Nanobody edits against a helical face of FlgN

The site on FlgN, a flagellar protein from Gallaecimonas, posed a problem of mixed chemistry. Acidic, basic and neutral polar side chains lay among leucines on a largely helical surface, so a binder had to cover nonpolar patches while supplying partners for the charges and amides beside them.

Target sequence, possibly a single domain: MTVKEKLAALVKGVKADIVRCEELQKLLRHQERLLTRTDTDGLTHLNLVLTPTLDALAGSARERSSLLDGLGFGNGDDAMQLLLTKLPEKMSNDVAALWQALGQRLSQCKSINERNGHLLASQQELLAEVIGRTPLEYGVES

Starting nanobody: EVQLVESGGGVVQPGGSLRLSCVASRISYRLGVVAWYRQTPGNQRDWLATISSNGSTEYADSVKGRFTVSRDNAKNTVYLQMNSLRPEDTALYYCRDFRNVYWGQGTLVTVSS

Modelled complex:
């Protein structure tokens, strides 16, 4: 892939993940309601959608890390920030806004999941991978 | 709302030195990846140097060897040491934090005899 194609794929992936995180948030709020009603059948059916949603987010996060590494920014916590330093100012601002929006959406999902405490072990591993590849704590230590 | 504050600008003779500082307006805000830029009237901001969270640095060719970016995480401060200053280094200097993409207000550097 060219540099231009990698950048386009990265932006497209972040936009798609914002939508996926909005869906994940709805699923986790639905899970909360099902837990309140002790609706075991509802929870089983919800997992049929939760798992693929988490799989898609984890796969997209891995692809994002690969794209950033292929652009020469590595696969560490600073990779997106380092890319932003190299983009033209307008594009840098636009991508930063998307990145911040993704982090905010994922932070919301993390909070709901911590309250619910009901993801399957495999689902929790997928969510942990997504969180590990998306620094959520902008402006705070650790 | 966090803002960045640049300081250390001033008037200096060619060949002189200045050290610029970049801090956050809120004590609780920890700087992430920080880059320095400069701007002359009617032009875009030009990238000069970047320092990552772990202290790794990169420089524009125009300033390599003359400018050094550094950080003191205990003081939550990023510095730009500018040596061997030239009249063409006259500009408004900005820092930008990329943990949340905040700009500083700028500090003026004037290099003239």
């Amino acid at each position: 892939m060219t540099v231009k194609e990698k950048l386009a794929a990265l932006v497209k992936g972040v936009k798609a993940d914002i939508v996926r995180c909005e869906e994940l948030q709805k699923l986790l709020r639905h899970q909360e309601r099902l837990l309140t009603r002790t609706d075991t059948d509802g929870l089983t059916h919800l997992n049929l959608v939760l798992t693929p949603t988490l799989d898609a987010l984890a796969g997209s996060a891995r692809e994002r890390s690969s794209l950033l590494d292929g652009l020469g920014f590595g696969n560490g916590d600073d990779a997106m920030q380092l890319l932003l330093t190299k983009l033209p100012e307008k594009m840098s601002n636009d991508v930063a806004a998307l990145w911040q929006a993704l982090g905010q959406r994922l932070s919301q999902c993390k909070s709901i999941n911590e309250r619910n405490g009901h993801l399957l072990a495999s689902q929790q591993e997928l969510l942990a991978e997504v969180i590990g590849r998306t620094p959520l704590e902008y402006g705070v230590e650790s | 709302e966090v803002q960045l504050v640049e300081s250390g600008g001033g008037v200096v003779q060619p060949g002189g030195s200045l050290r610029l500082s970049c801090v956050a307006s809120r004590i609780s805000y920890r700087l992430g990846v920080v880059a320095w830029y400069r701007q002359t009237p009617g032009n875009q901001r030009d990238w000069l140097a970047t320092i990552s969270s772990n202290g790794s640095t990169e420089y524009a060719d125009s300033v390599k060897g003359r400018f050094t970016v550094s950080r003191d995480n205990a003081k939550n401060t990023v510095y730009l040491q500018m040596n061997s200053l030239r009249p063409e280094d006259t500009a408004l200097y900005y820092c930008r934090d990329f943990r949340n993409v905040y700009w500083g207000q700028g500090t003026l550097v004037t290099v003239s005899s």

Residues are numbered sequentially along each chain, without an antibody scheme. All structures and effects reported here came from computational prediction, and none was measured.

At the start, the binder's V33 and F98 covered the target surface around Q81, and its S53 hydrogen-bonded to target D78. Binder R45 and E58 formed salt bridges with target E89 and K86, respectively. In each round, a script edited the best design so far, called the parent.

Round 1. Carrying S53T and N100G, the nanobody was predicted to bind more strongly than the starting design. In CDR2, S53 had hydrogen-bonded to target D78 through both side chain and backbone. Threonine kept the hydroxyl suited to that carboxylate, though the backbone bond was not seen. In CDR3, position 100 only grazed target Q100 before and after. The contacts did not explain the gain, and neither edit could be credited alone. Both were carried forward.

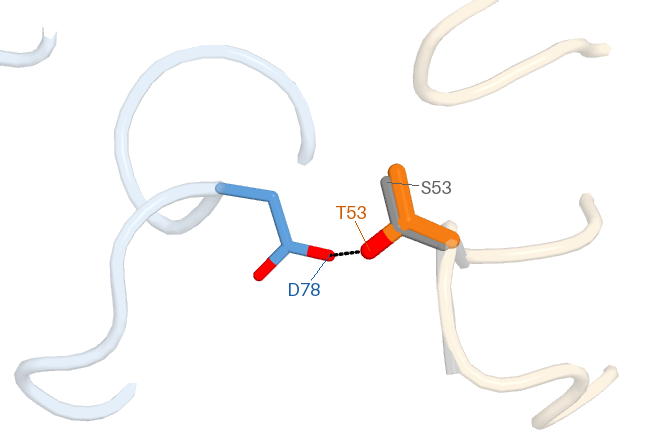
Binder edit S53T beside target D78, with the old side chain in gray, the new one in orange and target residues in blue. In every panel, a dashed line is a polar contact in that particular model; a bond that most other predictions lack is treated as absent in the text.

Round 2. For this binder, F98Y with Y102R was expected to hinder binding. Both lay in CDR3, although position 102 held no lasting target contact as either residue. F98 had rested against target Q81, L84 and T85, and tyrosine kept only L84 and T85. Binder R99 also lost its backbone hydrogen bond to target Q81, despite new packing elsewhere. The added hydroxyl may have fitted poorly here, but it was not tested alone. The parent stayed.

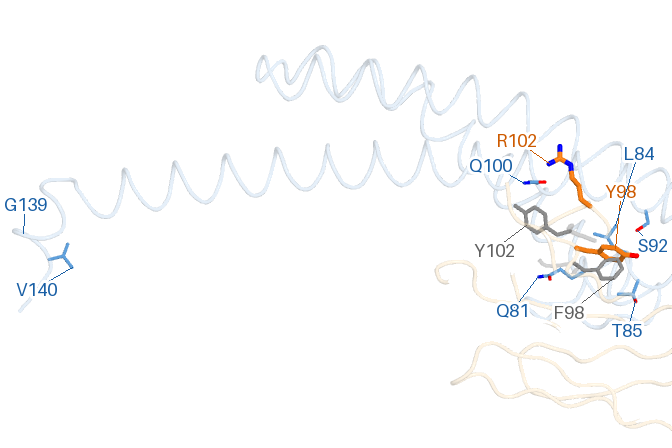
Binder edits F98Y and Y102R, shown with target residues including Q81, L84 and T85.

Round 3. The Y29M and R99Y mutant was modelled as binding far less avidly than the parent. In CDR1, Y29 had touched target G139. In CDR3, R99 had made a backbone hydrogen bond to target Q81 and a salt bridge with E137, in a loop near the target's C-terminus. Tyrosine could not replace that charge, a plausible cause, but the variant could not be placed reliably enough to read its contacts. It was dropped.

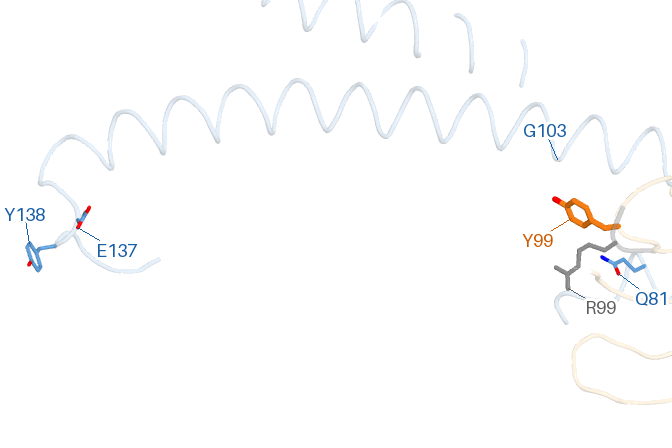
Binder edit R99Y, shown with target Q81, E137 and Y138.

Round 4. V101N merited a look, because it improved predicted binding. This CDR3 position lay against target A96 as either valine or asparagine, while binder R99 lost some packing on target E137. An amide may have suited the polar surroundings, including target N93, better than valine did, but no new bond appeared to confirm that. As the only edit, V101N earned the credit and joined the parent.

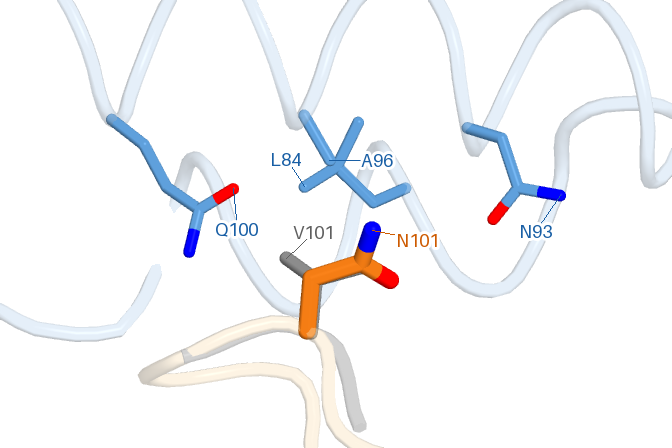
Binder edit V101N, shown with target L84, N93, A96 and Q100.

Round 5. Carrying Y29L, L31G, N54S and F98M, the nanobody was probably a stronger binder than the parent, according to the prediction. Positions 29 and 31 in CDR1 and 54 in CDR2 remained peripheral, with G31 just brushing target Q81. M98 covered target Q81, L84 and T85 as phenylalanine had.

The pose shifted, however. Binder A35 settled against target T85, framework Y37 hydrogen-bonded to the T85 backbone, and framework W47 met target K86, while binder R96 gave up its bond to target N93. Flexible methionine may have allowed this seating, though no edit was isolated. All four were kept.

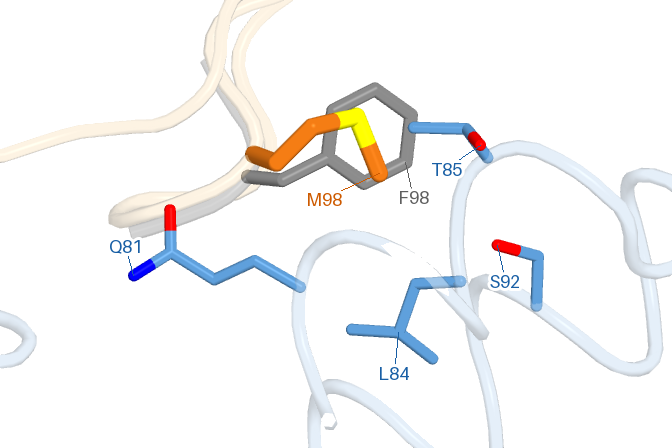
Binder edit F98M, shown with target Q81, L84, T85 and S92.

Round 6. For this binder, R99L was predicted to hinder binding severely. Arginine had supplied the backbone hydrogen bond to target Q81, the salt bridge with E137 and packing against Y138. Leucine lay against all of these and P135 too, but made neither polar interaction. This single edit suggested that nonpolar contact could not substitute for pairing with the glutamate and anchoring at Q81. The parent kept R99.

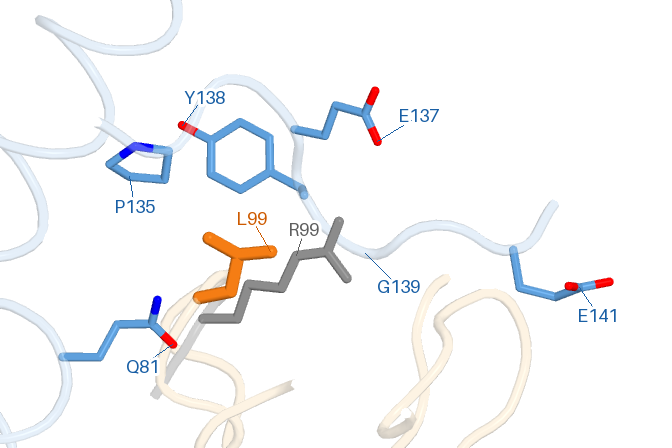
Binder edit R99L, shown with target residues including Q81, P135, E137 and Y138.

Round 7. The I27H, S52N, R96D and R99V mutant was expected to bind far less avidly than the parent. I27 in CDR1 had been out of steady contact, and S52 in CDR2 had only skimmed target D78 and L82. The CDR3 edits removed the arginines that bonded to target S92 and E137, and added an acid facing an already acid-bearing surface. That may have been the cause, but no trustworthy complex emerged to show it. The variant was discarded.

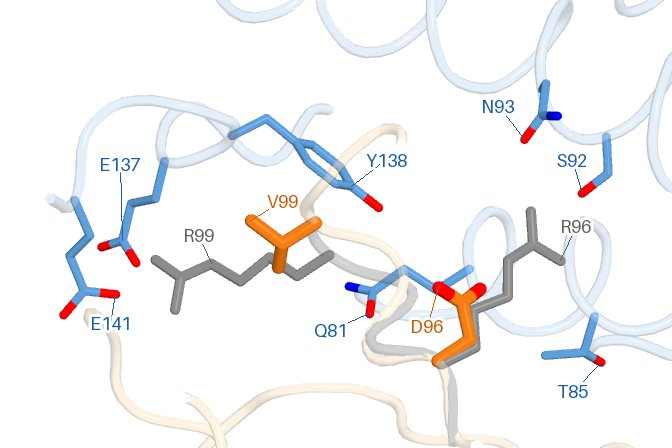
Binder edits R96D and R99V laid onto the earlier design's pose, with target residues including S92, N93, E137 and Y138.

Round 8. I27Y, S52K, E58H and R99N together greatly impaired predicted binding. Position 27 stayed clear of the target, and K52 reached target L82. In CDR2, H58 lost the salt bridge that glutamate had made with target K86, while the short, neutral N99 left E137 and barely reached Q81. Binder V33 and A35 lost contacts too. Removing complementary charges on separate loops probably outweighed the new packing, and the parent stood.

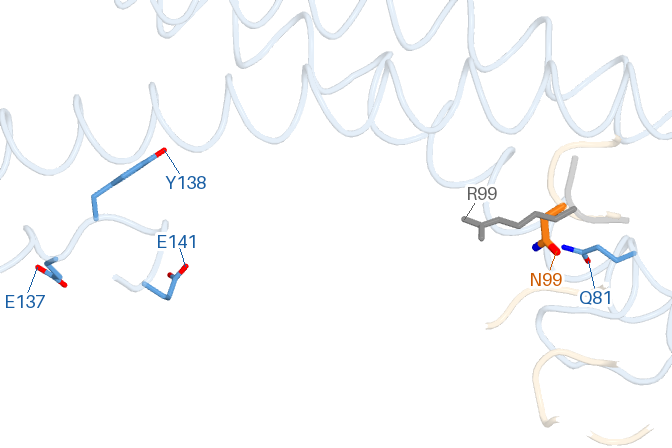
Binder edit R99N, shown with target Q81, E137, Y138 and E141.

Round 9. Carrying S52T and N101G, the nanobody was predicted to be a weaker binder than the parent. Threonine skimmed target D78 and L82 just as serine had. In this parent, N101 hydrogen-bonded to target N93 as well as touching A96, and glycine did neither. Binder R96 and W103 picked up bonds to N93, but the A35, Y37 and W47 contacts around target T85 and K86 disappeared. Losing the amide seemed the likelier cause, though it was not isolated. Neither edit was kept.

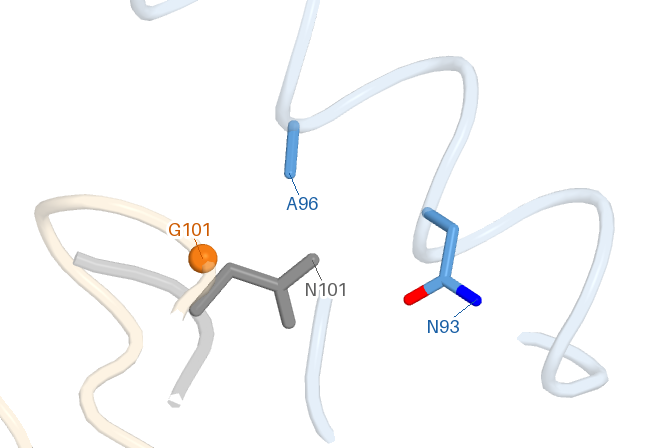
Binder edit N101G, shown with target N93 and A96.

Round 10. For this binder, R26Y, S52H, M98S and N101Y were computed to hinder binding greatly. Position 26 in CDR1 stayed off the target, and H52 reached target L82. Serine at 98 retained Q81 but was too short to cover L84 and T85. Y101 spread over target N93, A96 and A97 without asparagine's hydrogen bond, and binder R99 lost its Q81 backbone bond and Y138 contact. Added bulk apparently did not compensate for the disturbed CDR3. The parent was retained.

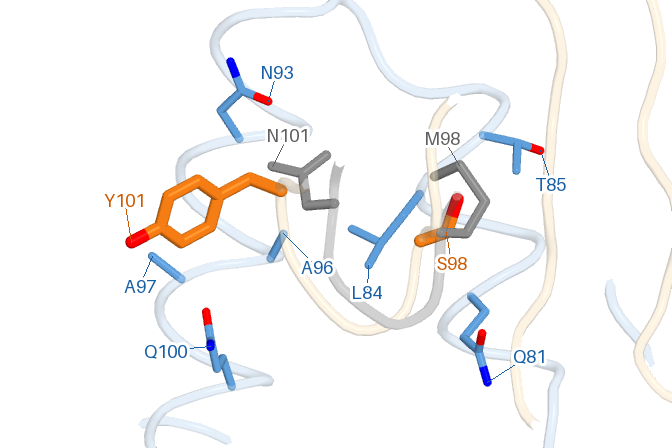
Binder edits N101Y and M98S, shown with target residues including L84, T85, N93 and A96.

Round 11. The R26S, E58Y, R99F and G100W mutant was predicted to bind far less avidly than the parent. R26 had made no stable contact, but E58 and R99 had paired with target K86 and E137, and uncharged rings could replace neither salt bridge. Tryptophan also added bulk where G100 had grazed target Y138. The variant's placement was too uncertain to apportion blame, and it was set aside.

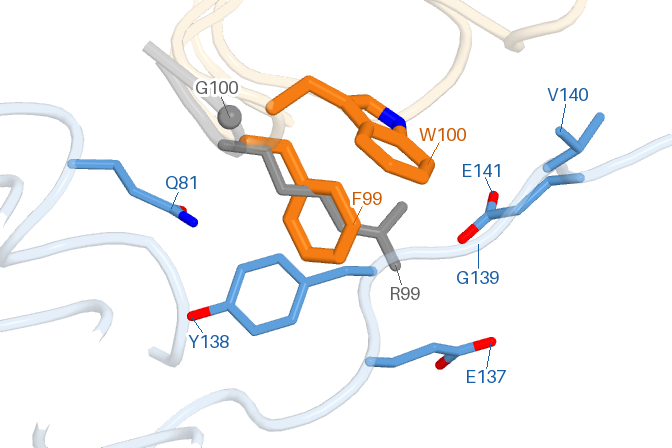
Binder edits R99F and G100W, shown with target residues including Q81, E137 and Y138.

Round 12. V33T with N101H deserved attention, because the pair sharply impaired modelled binding. In CDR1, V33 had lain against target D78, Q81 and L82. Threonine, similar in shape but polar, kept only the packing and backbone bond at Q81. H101 touched target N93 and bonded through its backbone to Q100, but lost the N93 hydrogen bond and A96 contact. The A35, Y37 and W47 contacts also went. Either edit could have unseated the binder, and neither was adopted.

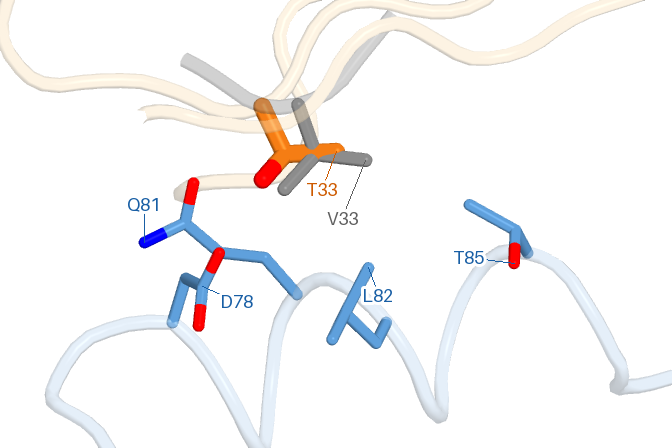
Binder edit V33T, shown with target D78, Q81, L82 and T85.

Round 13. Carrying I27T, T50R, S52P and M98Q, the nanobody was expected to be a far weaker binder than the parent. I27 had stood apart from the target, while T50 and S52 in CDR2 had lightly touched the surface around target L82. Arginine could have crowded that surface, proline could have distorted the loop, and glutamine put a polar group where methionine had covered target L84. Without a dependable pose, these remained guesses. The parent stayed.

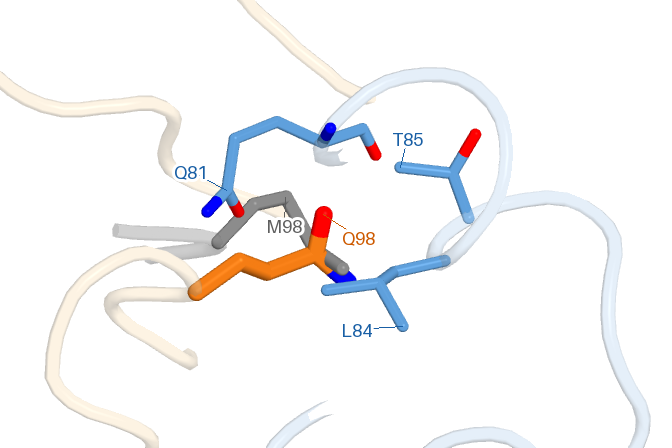
Binder edit M98Q, shown with target Q81, L84 and T85.

Round 14. For this binder, I27A, G32W, A35P and R96K were predicted to hinder binding markedly. The CDR1 contacts changed little: position 27 remained clear, 32 still brushed target Q81, and 35 still met T85. Lysine kept the charge at 96 but lost arginine's hydrogen bond to target S92, and binder R99 lost its backbone bond to Q81. Replacing glycine and introducing proline may also have strained the backbone, which contacts alone would not reveal. The edits were dropped.

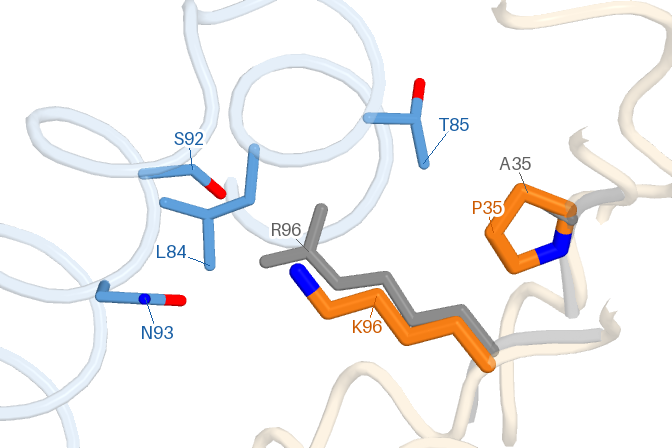
Binder edits R96K and A35P, shown with target L84, T85, S92 and N93.

Round 15. The S28R, G31Y, V33I and R99K mutant was modelled as binding less avidly than the parent. In CDR1, R28 newly reached target E141, Y31 lay against Y138 and G139, and I33 preserved valine's contacts. K99 kept Y138 but bonded to the E137 backbone instead of forming the salt bridge, and lost the Q81 bond. Framework contacts grew at target E89 while A35 and Y37 let go of T85. Positive charge alone apparently did not reproduce arginine's geometry, although the other edits may have contributed. The parent stood.

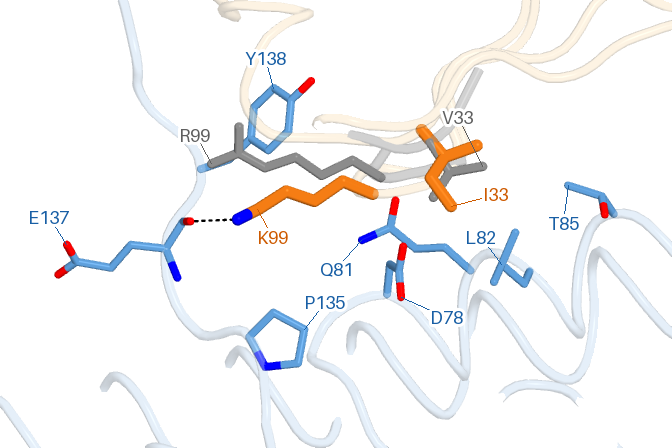
Binder edits V33I and R99K, shown with target residues including D78, Q81, L82, E137 and Y138.

The best design came from round 5 and carried Y29L, L31G, S53T, N54S, F98M, N100G and V101N. Its interface was modelled with confidence, and it was predicted to bind far better than the start.

Final nanobody: EVQLVESGGGVVQPGGSLRLSCVASRISLRGGVVAWYRQTPGNQRDWLATISTSGSTEYADSVKGRFTVSRDNAKNTVYLQMNSLRPEDTALYYCRDMRGNYWGQGTLVTVSS

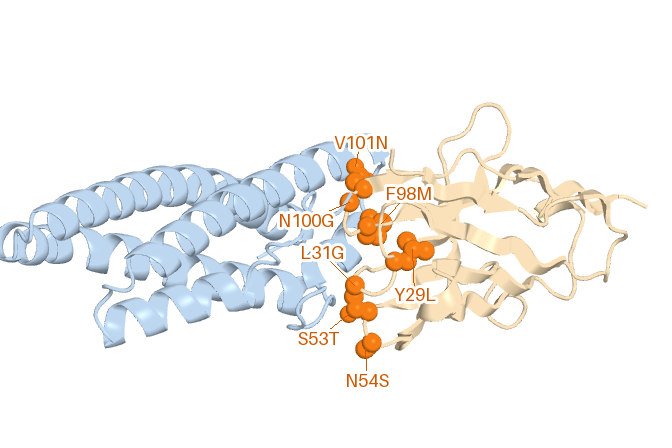
The final complex, with the target in pale blue, the binder in pale orange and side chains that differ from the start as orange spheres.

The predictions favored a nonpolar center surrounded by specific polar partners. At the center, binder V33 and M98 covered target Q81, L82, L84 and T85, with A35, Y37 and W47 seated around T85 and K86. Single edits gave the firmest evidence: arginine over leucine at binder position 99, facing target E137 and Y138, and asparagine over valine at 101, beside target N93 and A96. The favored design also offered a hydroxyl at 53 for target D78, an acid at 58 for K86, and arginines at 45 and 96 for E89 and S92. Framework R45 and W103, both meeting E89, were never varied.

The predictions disfavored every variant that replaced R99. With less certainty, because the edits came in groups, they argued against removing the charge at 58, replacing R96, polar side chains at 33 or 98, and glycine or rings at 101. Extra packing at the edges did not rescue designs that had given up these interactions.